Mutating an antibody Fv against a ParE-like toxin domain

The surface this antibody covered ran from the target's N-terminal strand across a neighbouring hairpin turn on one side and onto two helices on the other. The target was a bacterial ParE-like toxin domain protein from a type II toxin-antitoxin system. Nothing was tested at the bench: the structures and all effects on binding were model predictions.

Target sequence: MKVYETQKFRRLREKLKSNTEKDALKNAIVEVVKNPLAYKKLKGEFKDMRRYKYTIDGQERRLIFKIEGDILYLVSFGPREGIYK

Starting Fv: VH: DVQLQESGPSLVKPSQTLSLTCSVTGDSISRGSWSWIRKFPGNRLEYMGYVGYKGRTFYNPSLKSRISITRDTSKNQYYLDLNSVTTEDTATYYCANGGLEYWGQGTLVTVSA VL: DIVLTQSPATLSVTPGNSVSLSCRASQSVILFLHWYQQKSHESPRLLIKFATMSLSGIPSRFSGSGSGTDFTLSINSVETEDFGMYFCQQSLRPADTFGGGTKLEIK

A model of the two together, with the target as the first chain:
Amino acid sequence: MKVYETQKFRRLREKLKSNTEKDALKNAIVEVVKNPLAYKKLKGEFKDMRRYKYTIDGQERRLIFKIEGDILYLVSFGPREGIYK
Amino acid sequence: DVQLQESGPSLVKPSQTLSLTCSVTGDSISRGSWSWIRKFPGNRLEYMGYVGYKGRTFYNPSLKSRISITRDTSKNQYYLDLNSVTTEDTATYYCANGGLEYWGQGTLVTVSA
Amino acid sequence: DIVLTQSPATLSVTPGNSVSLSCRASQSVILFLHWYQQKSHESPRLLIKFATMSLSGIPSRFSGSGSGTDFTLSINSVETEDFGMYFCQQSLRPADTFGGGTKLEIK
Repeated sequence: MKVYETQKFRRLREKLKSNTEKDALKNAIVEVVKNPLAYKKLKGEFKDMRRYKYTIDGQERRLIFKIEGDILYLVSFGPREGIYK
Repeated sequence: DVQLQESGPSLVKPSQTLSLTCSVTGDSISRGSWSWIRKFPGNRLEYMGYVGYKGRTFYNPSLKSRISITRDTSKNQYYLDLNSVTTEDTATYYCANGGLEYWGQGTLVTVSA
Repeated sequence: DIVLTQSPATLSVTPGNSVSLSCRASQSVILFLHWYQQKSHESPRLLIKFATMSLSGIPSRFSGSGSGTDFTLSINSVETEDFGMYFCQQSLRPADTFGGGTKLEIK
């Protein structure tokens, strides 16, 4: 399976400063890549996207990705609020 | 047990089109992306592109005006066409699945007058 | 384009010793860095995917580490069948790119 990042994902990733945030994101990506179809599609206008939840010091984060054939796109990540903008 | 096998000419003249076939067994090519890679003399590898889901393609920008990758799901084959070749296109050509885990044996194509 | 720089270009080693091969990316590839072995007259063989994940059937003496821009393939106690070329490859940003390779040879 090929994995690509979107421009939005790259922009958000390049803004990360905390090693804790970077490590948590890396671990989330690893878990998604192991079995990406295990994560259900979202509903509504984002129905082609999937989410993986992770936490940093008790605070929820989400990794948003899309699967198209055998290609996985890393779309967005971060706190629940505003993640879909 | 996915197996890939390249076939096609070993010698192509400059300005002609290099055309190769990859035959796939052990999986359906409709269910994935399928790549072409080449290795130049001197051990430099270049990812050329893929054909994948719904026949969508990606081509390396360095080759975009010259390359075409197509497929025939009824034959379980996919194809490389590289137009207007020069001696710089002399390389060993490999087909591989999208994850580059399964590779064909490779076929040397020499571009020479 | 993401450039992958492998070092050293050639690594001479006596069987039984351990070695480390370096791959450095011009920009972060996160963990989308993969390692291949290619022996003479053979196709590339995927050893490690996603920086650290060994494929089934790969000897345990091979391991990968690193993330971001700096990656290492380690071979603990090199065996005679390990000699050949080693390539890194990134798959985060299309087009995928390969490093220039490290030749592992007998000392």

Numbering runs sequentially along each chain, without an antibody scheme. Antibody residues carry VH or VL, and numbered residues without a prefix are the target's.

At the start, VH covered the hairpin from Glu68 to Ile71, VL CDR1 lay against the helices, and VL CDR3 followed the strand from Lys2 to Glu5. Each step mutated the best design so far, called the parent, and was compared with it.

Step 1 put tyrosine in place of VL Ile30 and tryptophan in place of VL Leu92, and scored below the parent. The isoleucine had rested against Arg13 and Ile29, and the leucine against Glu5. The mutant could not be placed reliably on the target, so crowding by the rings was only a guess.

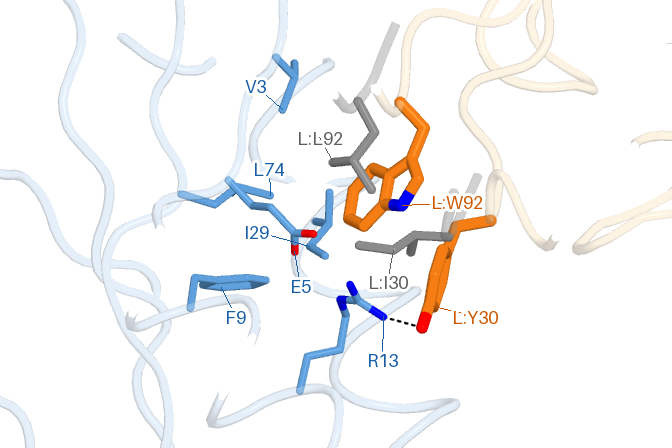
Tyrosine at VL 30 and tryptophan at VL 92 near Glu5, Arg13 and Ile29, with old side chains gray, new ones orange and target residues blue. Only one of the repeated predictions is pictured each time, with dashes for its possible hydrogen bonds; the text goes by what most predictions agree on, which may be fewer bonds.

In step 2, threonine in place of VH Ser33 and isoleucine in place of VL Leu31 were expected to enhance affinity greatly. Threonine kept serine's hydrogen bonds to Asp70. Isoleucine retained Lys26 and Val30 and also reached Ile29, while VL Ile30 picked up Lys26 and VL Met53 met Lys34. Closer packing along the helix was a plausible cause, though either mutation could have contributed. The pair became part of the parent.

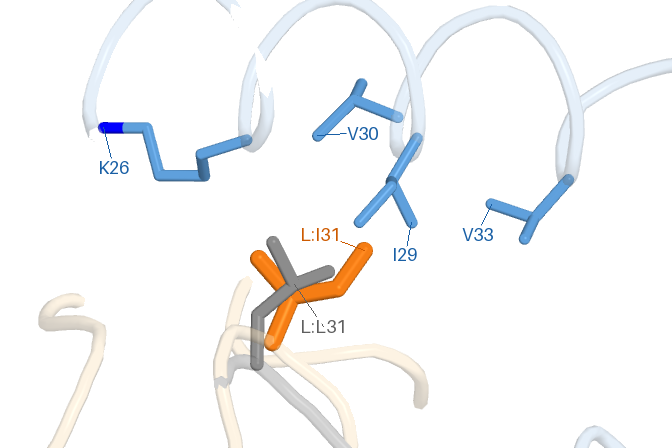
Isoleucine in place of VL Leu31, beside Lys26, Ile29 and Val30.

Step 3, tryptophan in place of VL Phe32, was predicted to be very harmful. The indole kept phenylalanine's hydrophobic partners, Val3, Ile29 and Leu74, and added a hydrogen bond to the Val3 backbone. However, VL Ile30 lost Ile29 and VH Tyr50 lost Ile71. The larger ring probably shifted the Fv, at a cost the new bond could not repay.

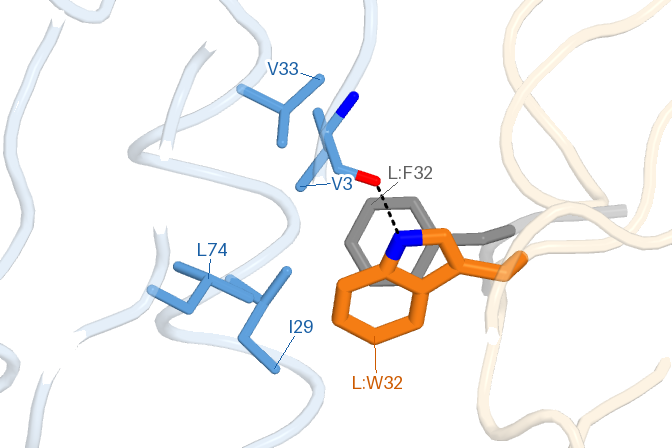
Tryptophan in place of VL Phe32, with Val3, Ile29 and Leu74.

Histidine in place of VH Tyr50 and leucine in place of VH Tyr53 made up step 4, which scored level with the parent and was not kept. Histidine held on to Tyr4 but gave up Lys2 and Ile71, and leucine covered Gly69 as tyrosine had. Apparently neither CDR2 position strictly required tyrosine.

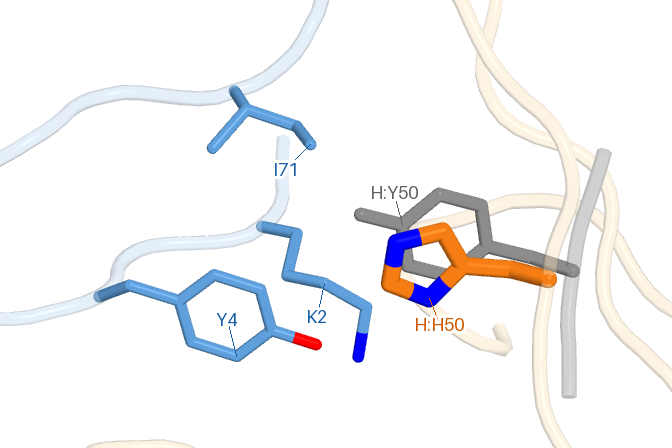
Histidine in place of VH Tyr50, near Lys2, Tyr4 and Ile71.

With tyrosine in place of VL Phe32 and methionine in place of VL Pro94, step 5 scored far below the parent. Methionine lay against Tyr4 as proline had. Tyrosine kept Val3 and Leu74, but both it and VL Ile30 lost Ile29. A hydroxyl may have suited this greasy patch poorly, although removing proline could also have loosened CDR3.

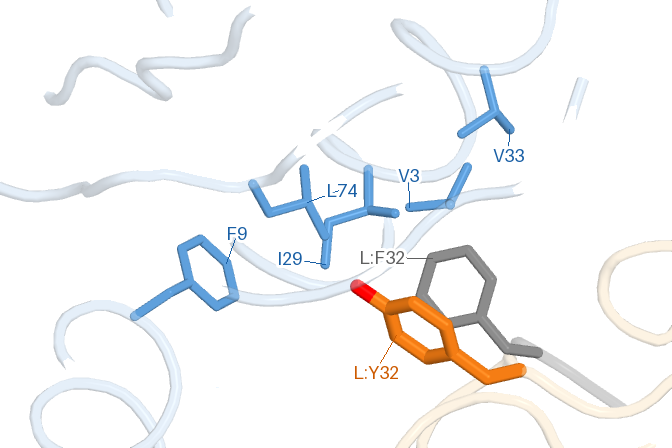
Tyrosine in place of VL Phe32, among Val3, Ile29 and Leu74.

Step 6 introduced valine in place of VL Ile31 and isoleucine in place of VL Met53. The pair was predicted to be harmless but no improvement, so the parent stayed. The shorter valine kept Lys26 and Val30 but lost Ile29, as did VL Ile30. Meanwhile VL Ile53 added Val30 to its Lys34 contact, and VL Ser67 hydrogen-bonded to Lys26. Gains and losses may have cancelled.

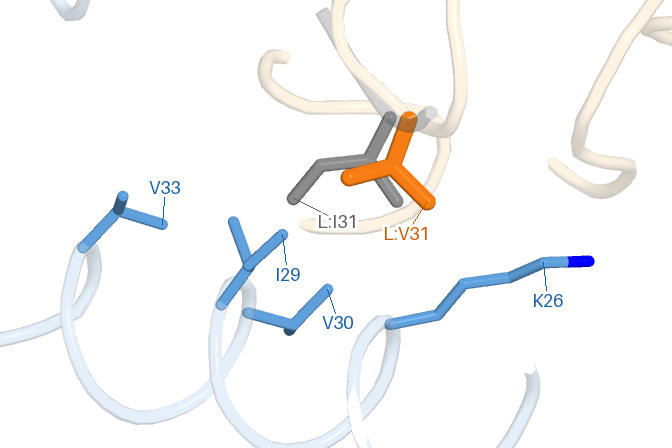
Valine in place of VL Ile31, facing Lys26, Ile29 and Val30.

Threonine in place of VH Tyr50 and leucine in place of VL Ile31, in step 7, were expected to reduce affinity sharply. Threonine made no lasting contact where tyrosine had spanned Lys2, Tyr4 and Ile71. Leucine touched only Lys26, and VL Ile30 came away from Lys26 and Ile29. Both sides of the interface thinned, so neither mutation could be blamed alone. Still, with steps 2 and 6, this suggested that VL 31 favored a side chain branched at the beta carbon.

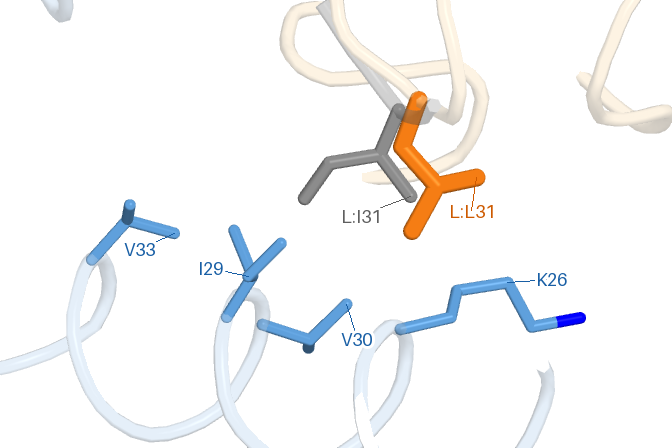
Leucine in place of VL Ile31, alongside Lys26, Ile29 and Val30.

Step 8 combined asparagine in place of VH Thr33 with tyrosine in place of VL Phe32, and was predicted to be strongly harmful. The parent residues had bonded to Asp70 and covered Val3, Ile29 and Leu74, respectively. No dependable structure emerged to show what replaced those contacts. Tyrosine at VL 32 had now appeared in two poor designs, though never by itself.

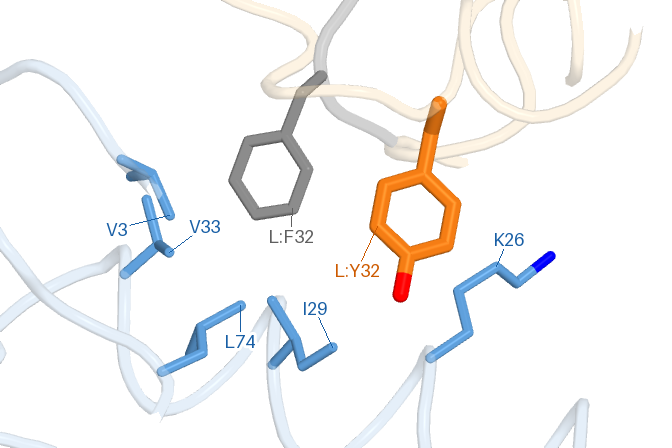
Tyrosine in place of VL Phe32, shown with Val3, Ile29 and Leu74.

For step 9, leucine in place of VL Ile30 was expected to reduce affinity. Isoleucine had bridged Arg13, Lys26 and Ile29, whereas leucine touched only Arg13. The two are isomers of similar hydrophobicity, so shape was the likely cause: branching close to the backbone seemed to fit better between the helices.

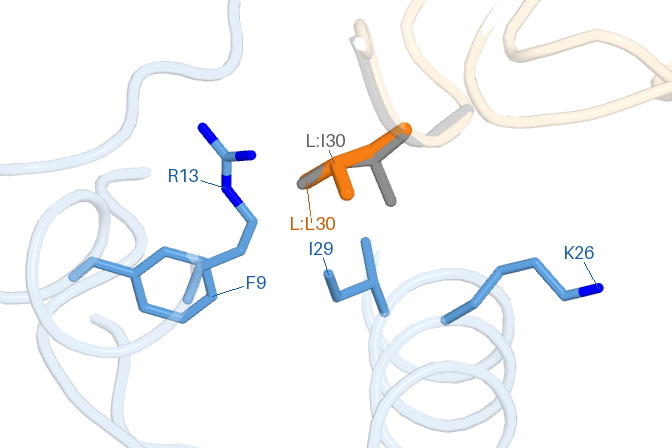
Leucine in place of VL Ile30, near Arg13, Lys26 and Ile29.

Step 10 placed isoleucine in place of VL Ser28 and tryptophan in place of VL Ile31, scoring far below the parent. The serine had only grazed Arg13, while the isoleucine had sat on Lys26, Ile29 and Val30. The mutant's position was too uncertain to interpret, but an indole may have been too bulky against that helix.

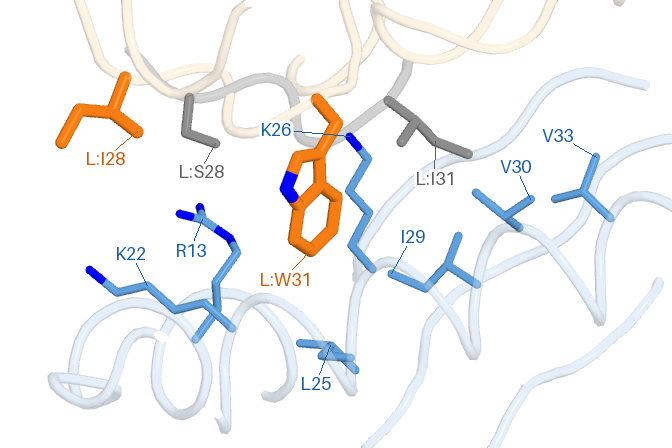
Isoleucine at VL 28 and tryptophan at VL 31, with Arg13, Lys26, Ile29 and Val30.

In step 11, glycine in place of VH Ser35 and leucine in place of VL Asp96 were predicted to be very harmful. The serine's marginal contact with Lys2 disappeared, and leucine merely brushed the lysine that aspartate had held in a salt bridge. VH Thr33 gained packing on Asp70 and Ile71, but VH Tyr53 lost Gly69 and VL Ile30 lost Lys26. Depriving Lys2 of its countercharge seemed the likeliest problem, though it was not isolated.

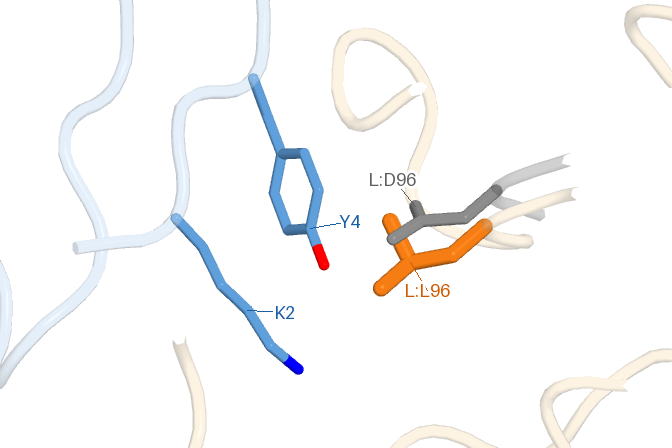
Leucine in place of VL Asp96, next to Lys2 and Tyr4.

Phenylalanine in place of VH Tyr53, step 12, was expected to leave affinity about unchanged and was not adopted. Either ring lay on Gly69, so the hydroxyl appeared dispensable, in line with the leucine tolerated in step 4.

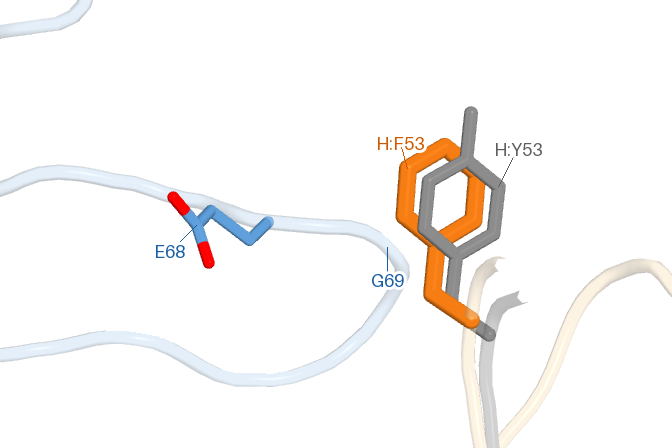
Phenylalanine in place of VH Tyr53, beside Glu68 and Gly69.

Step 13 brought aspartate in place of VH Gly32 and alanine in place of VL Ser91. It scored about even with the parent, which was retained. Where glycine had hardly reached Asp70, aspartate packed against it, bringing like charges close. Alanine, like serine, only skimmed Val3 and Tyr4. VH Tyr47 gained a hydrogen bond to Lys2, and VL Ile30 lost Lys26. The added contacts may have offset that loss and the repulsion.

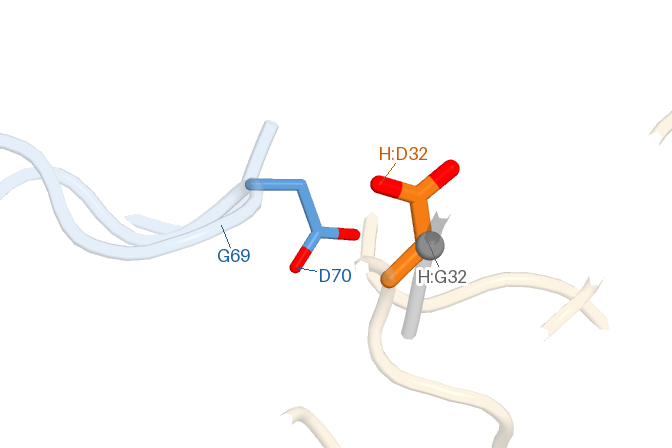
Aspartate in place of VH Gly32, near Gly69 and Asp70.

Isoleucine in place of VL Leu92 was step 14, and was predicted to be helpful. It still packed on Glu5 and now formed a backbone-to-backbone hydrogen bond with it, although VH Tyr50 lost Lys2. Beta-branched residues favor an extended backbone, which may have helped CDR3 pair with the target strand. This design became the parent.

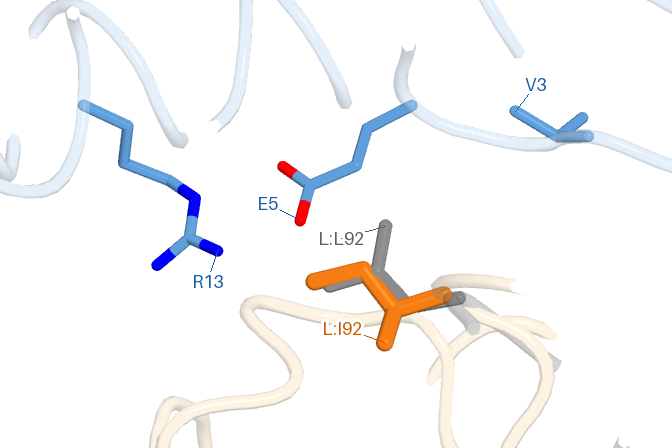
Isoleucine in place of VL Leu92, with Val3, Glu5 and Arg13.

Step 15, phenylalanine in place of VL Ile92, scored below that parent. The ring touched Glu5, but the backbone hydrogen bond was gone. VH Tyr50 regained Lys2, while VL Ile30 lost Lys26 and VL Asp96 lost a hydrogen bond it had been making to Tyr4. This supported the idea that local shape mattered more here than hydrophobic bulk.

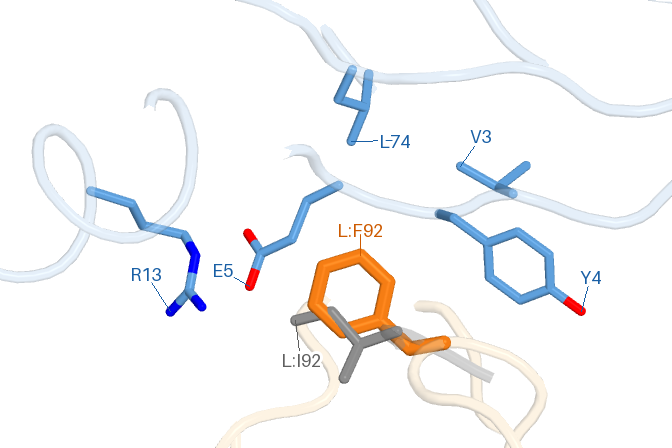
Phenylalanine in place of VL Ile92, by Val3, Tyr4 and Glu5.

In step 16, lysine in place of VH Gly32 and glutamate in place of VL Asp96 were expected to enhance affinity. Lysine packed on Asp70, a complementary charge, though no salt bridge appeared. Glutamate preserved the Lys2 salt bridge and Tyr4 hydrogen bond, and its longer chain also packed on Tyr4. VH Tyr47 hydrogen-bonded to Lys2, and VH Tyr50 touched that lysine again. Both mutations were kept, with their individual contributions unresolved.

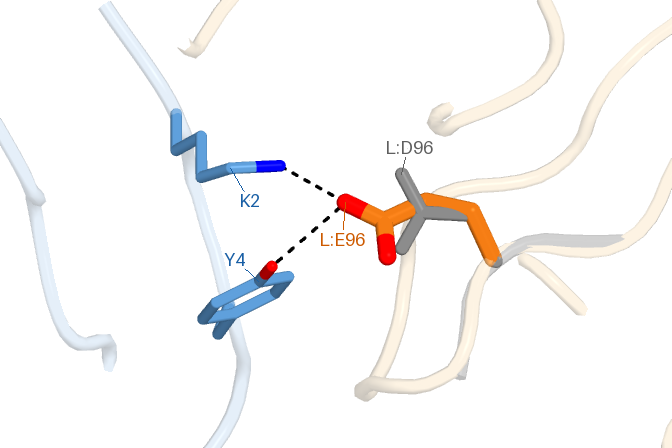
Glutamate in place of VL Asp96, facing Lys2 and Tyr4.

That design was the best overall, scoring far above the start with a confidently predicted interface. It carried VH Lys32 and Thr33, and VL Ile31, Ile92 and Glu96.

Final Fv: VH: DVQLQESGPSLVKPSQTLSLTCSVTGDSISRKTWSWIRKFPGNRLEYMGYVGYKGRTFYNPSLKSRISITRDTSKNQYYLDLNSVTTEDTATYYCANGGLEYWGQGTLVTVSA VL: DIVLTQSPATLSVTPGNSVSLSCRASQSVIIFLHWYQQKSHESPRLLIKFATMSLSGIPSRFSGSGSGTDFTLSINSVETEDFGMYFCQQSIRPAETFGGGTKLEIK

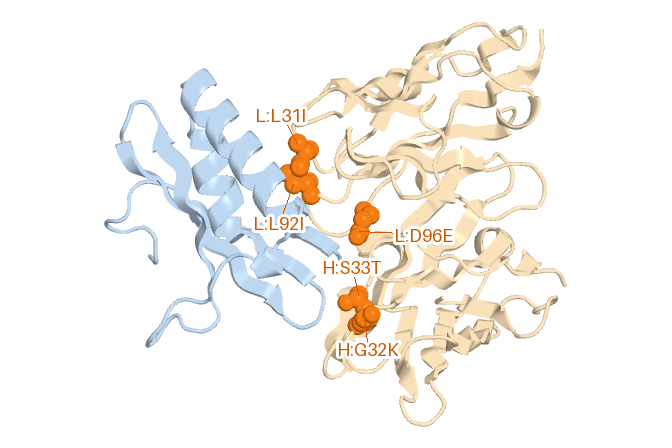
The whole final complex, with the target pale blue, the Fv pale orange and side chains that differ from the start as orange spheres.

For this target, the predictions favored compact hydrophobic residues in VL CDR1: isoleucine at VL 30 and 31 against Lys26 and Ile29, and phenylalanine at VL 32 over Val3, Ile29 and Leu74. Along the strand, they favored isoleucine at VL 92 beside Glu5 and an acid at VL 96 for Lys2 and Tyr4. Around the hairpin, the best design offered Asp70 a small hydroxyl side chain at VH 33 and a lysine at VH 32. A ring at VH 50 seemed useful against Tyr4, while VH 53 accepted tyrosine, phenylalanine or leucine.

The clearest things to avoid, according to the predictions, were leucine at VL 30, tryptophan at VL 32 and phenylalanine at VL 92. Paired mutations also cast doubt on other large rings in VL CDR1, threonine at VH 50 and removing the charge at VL 96.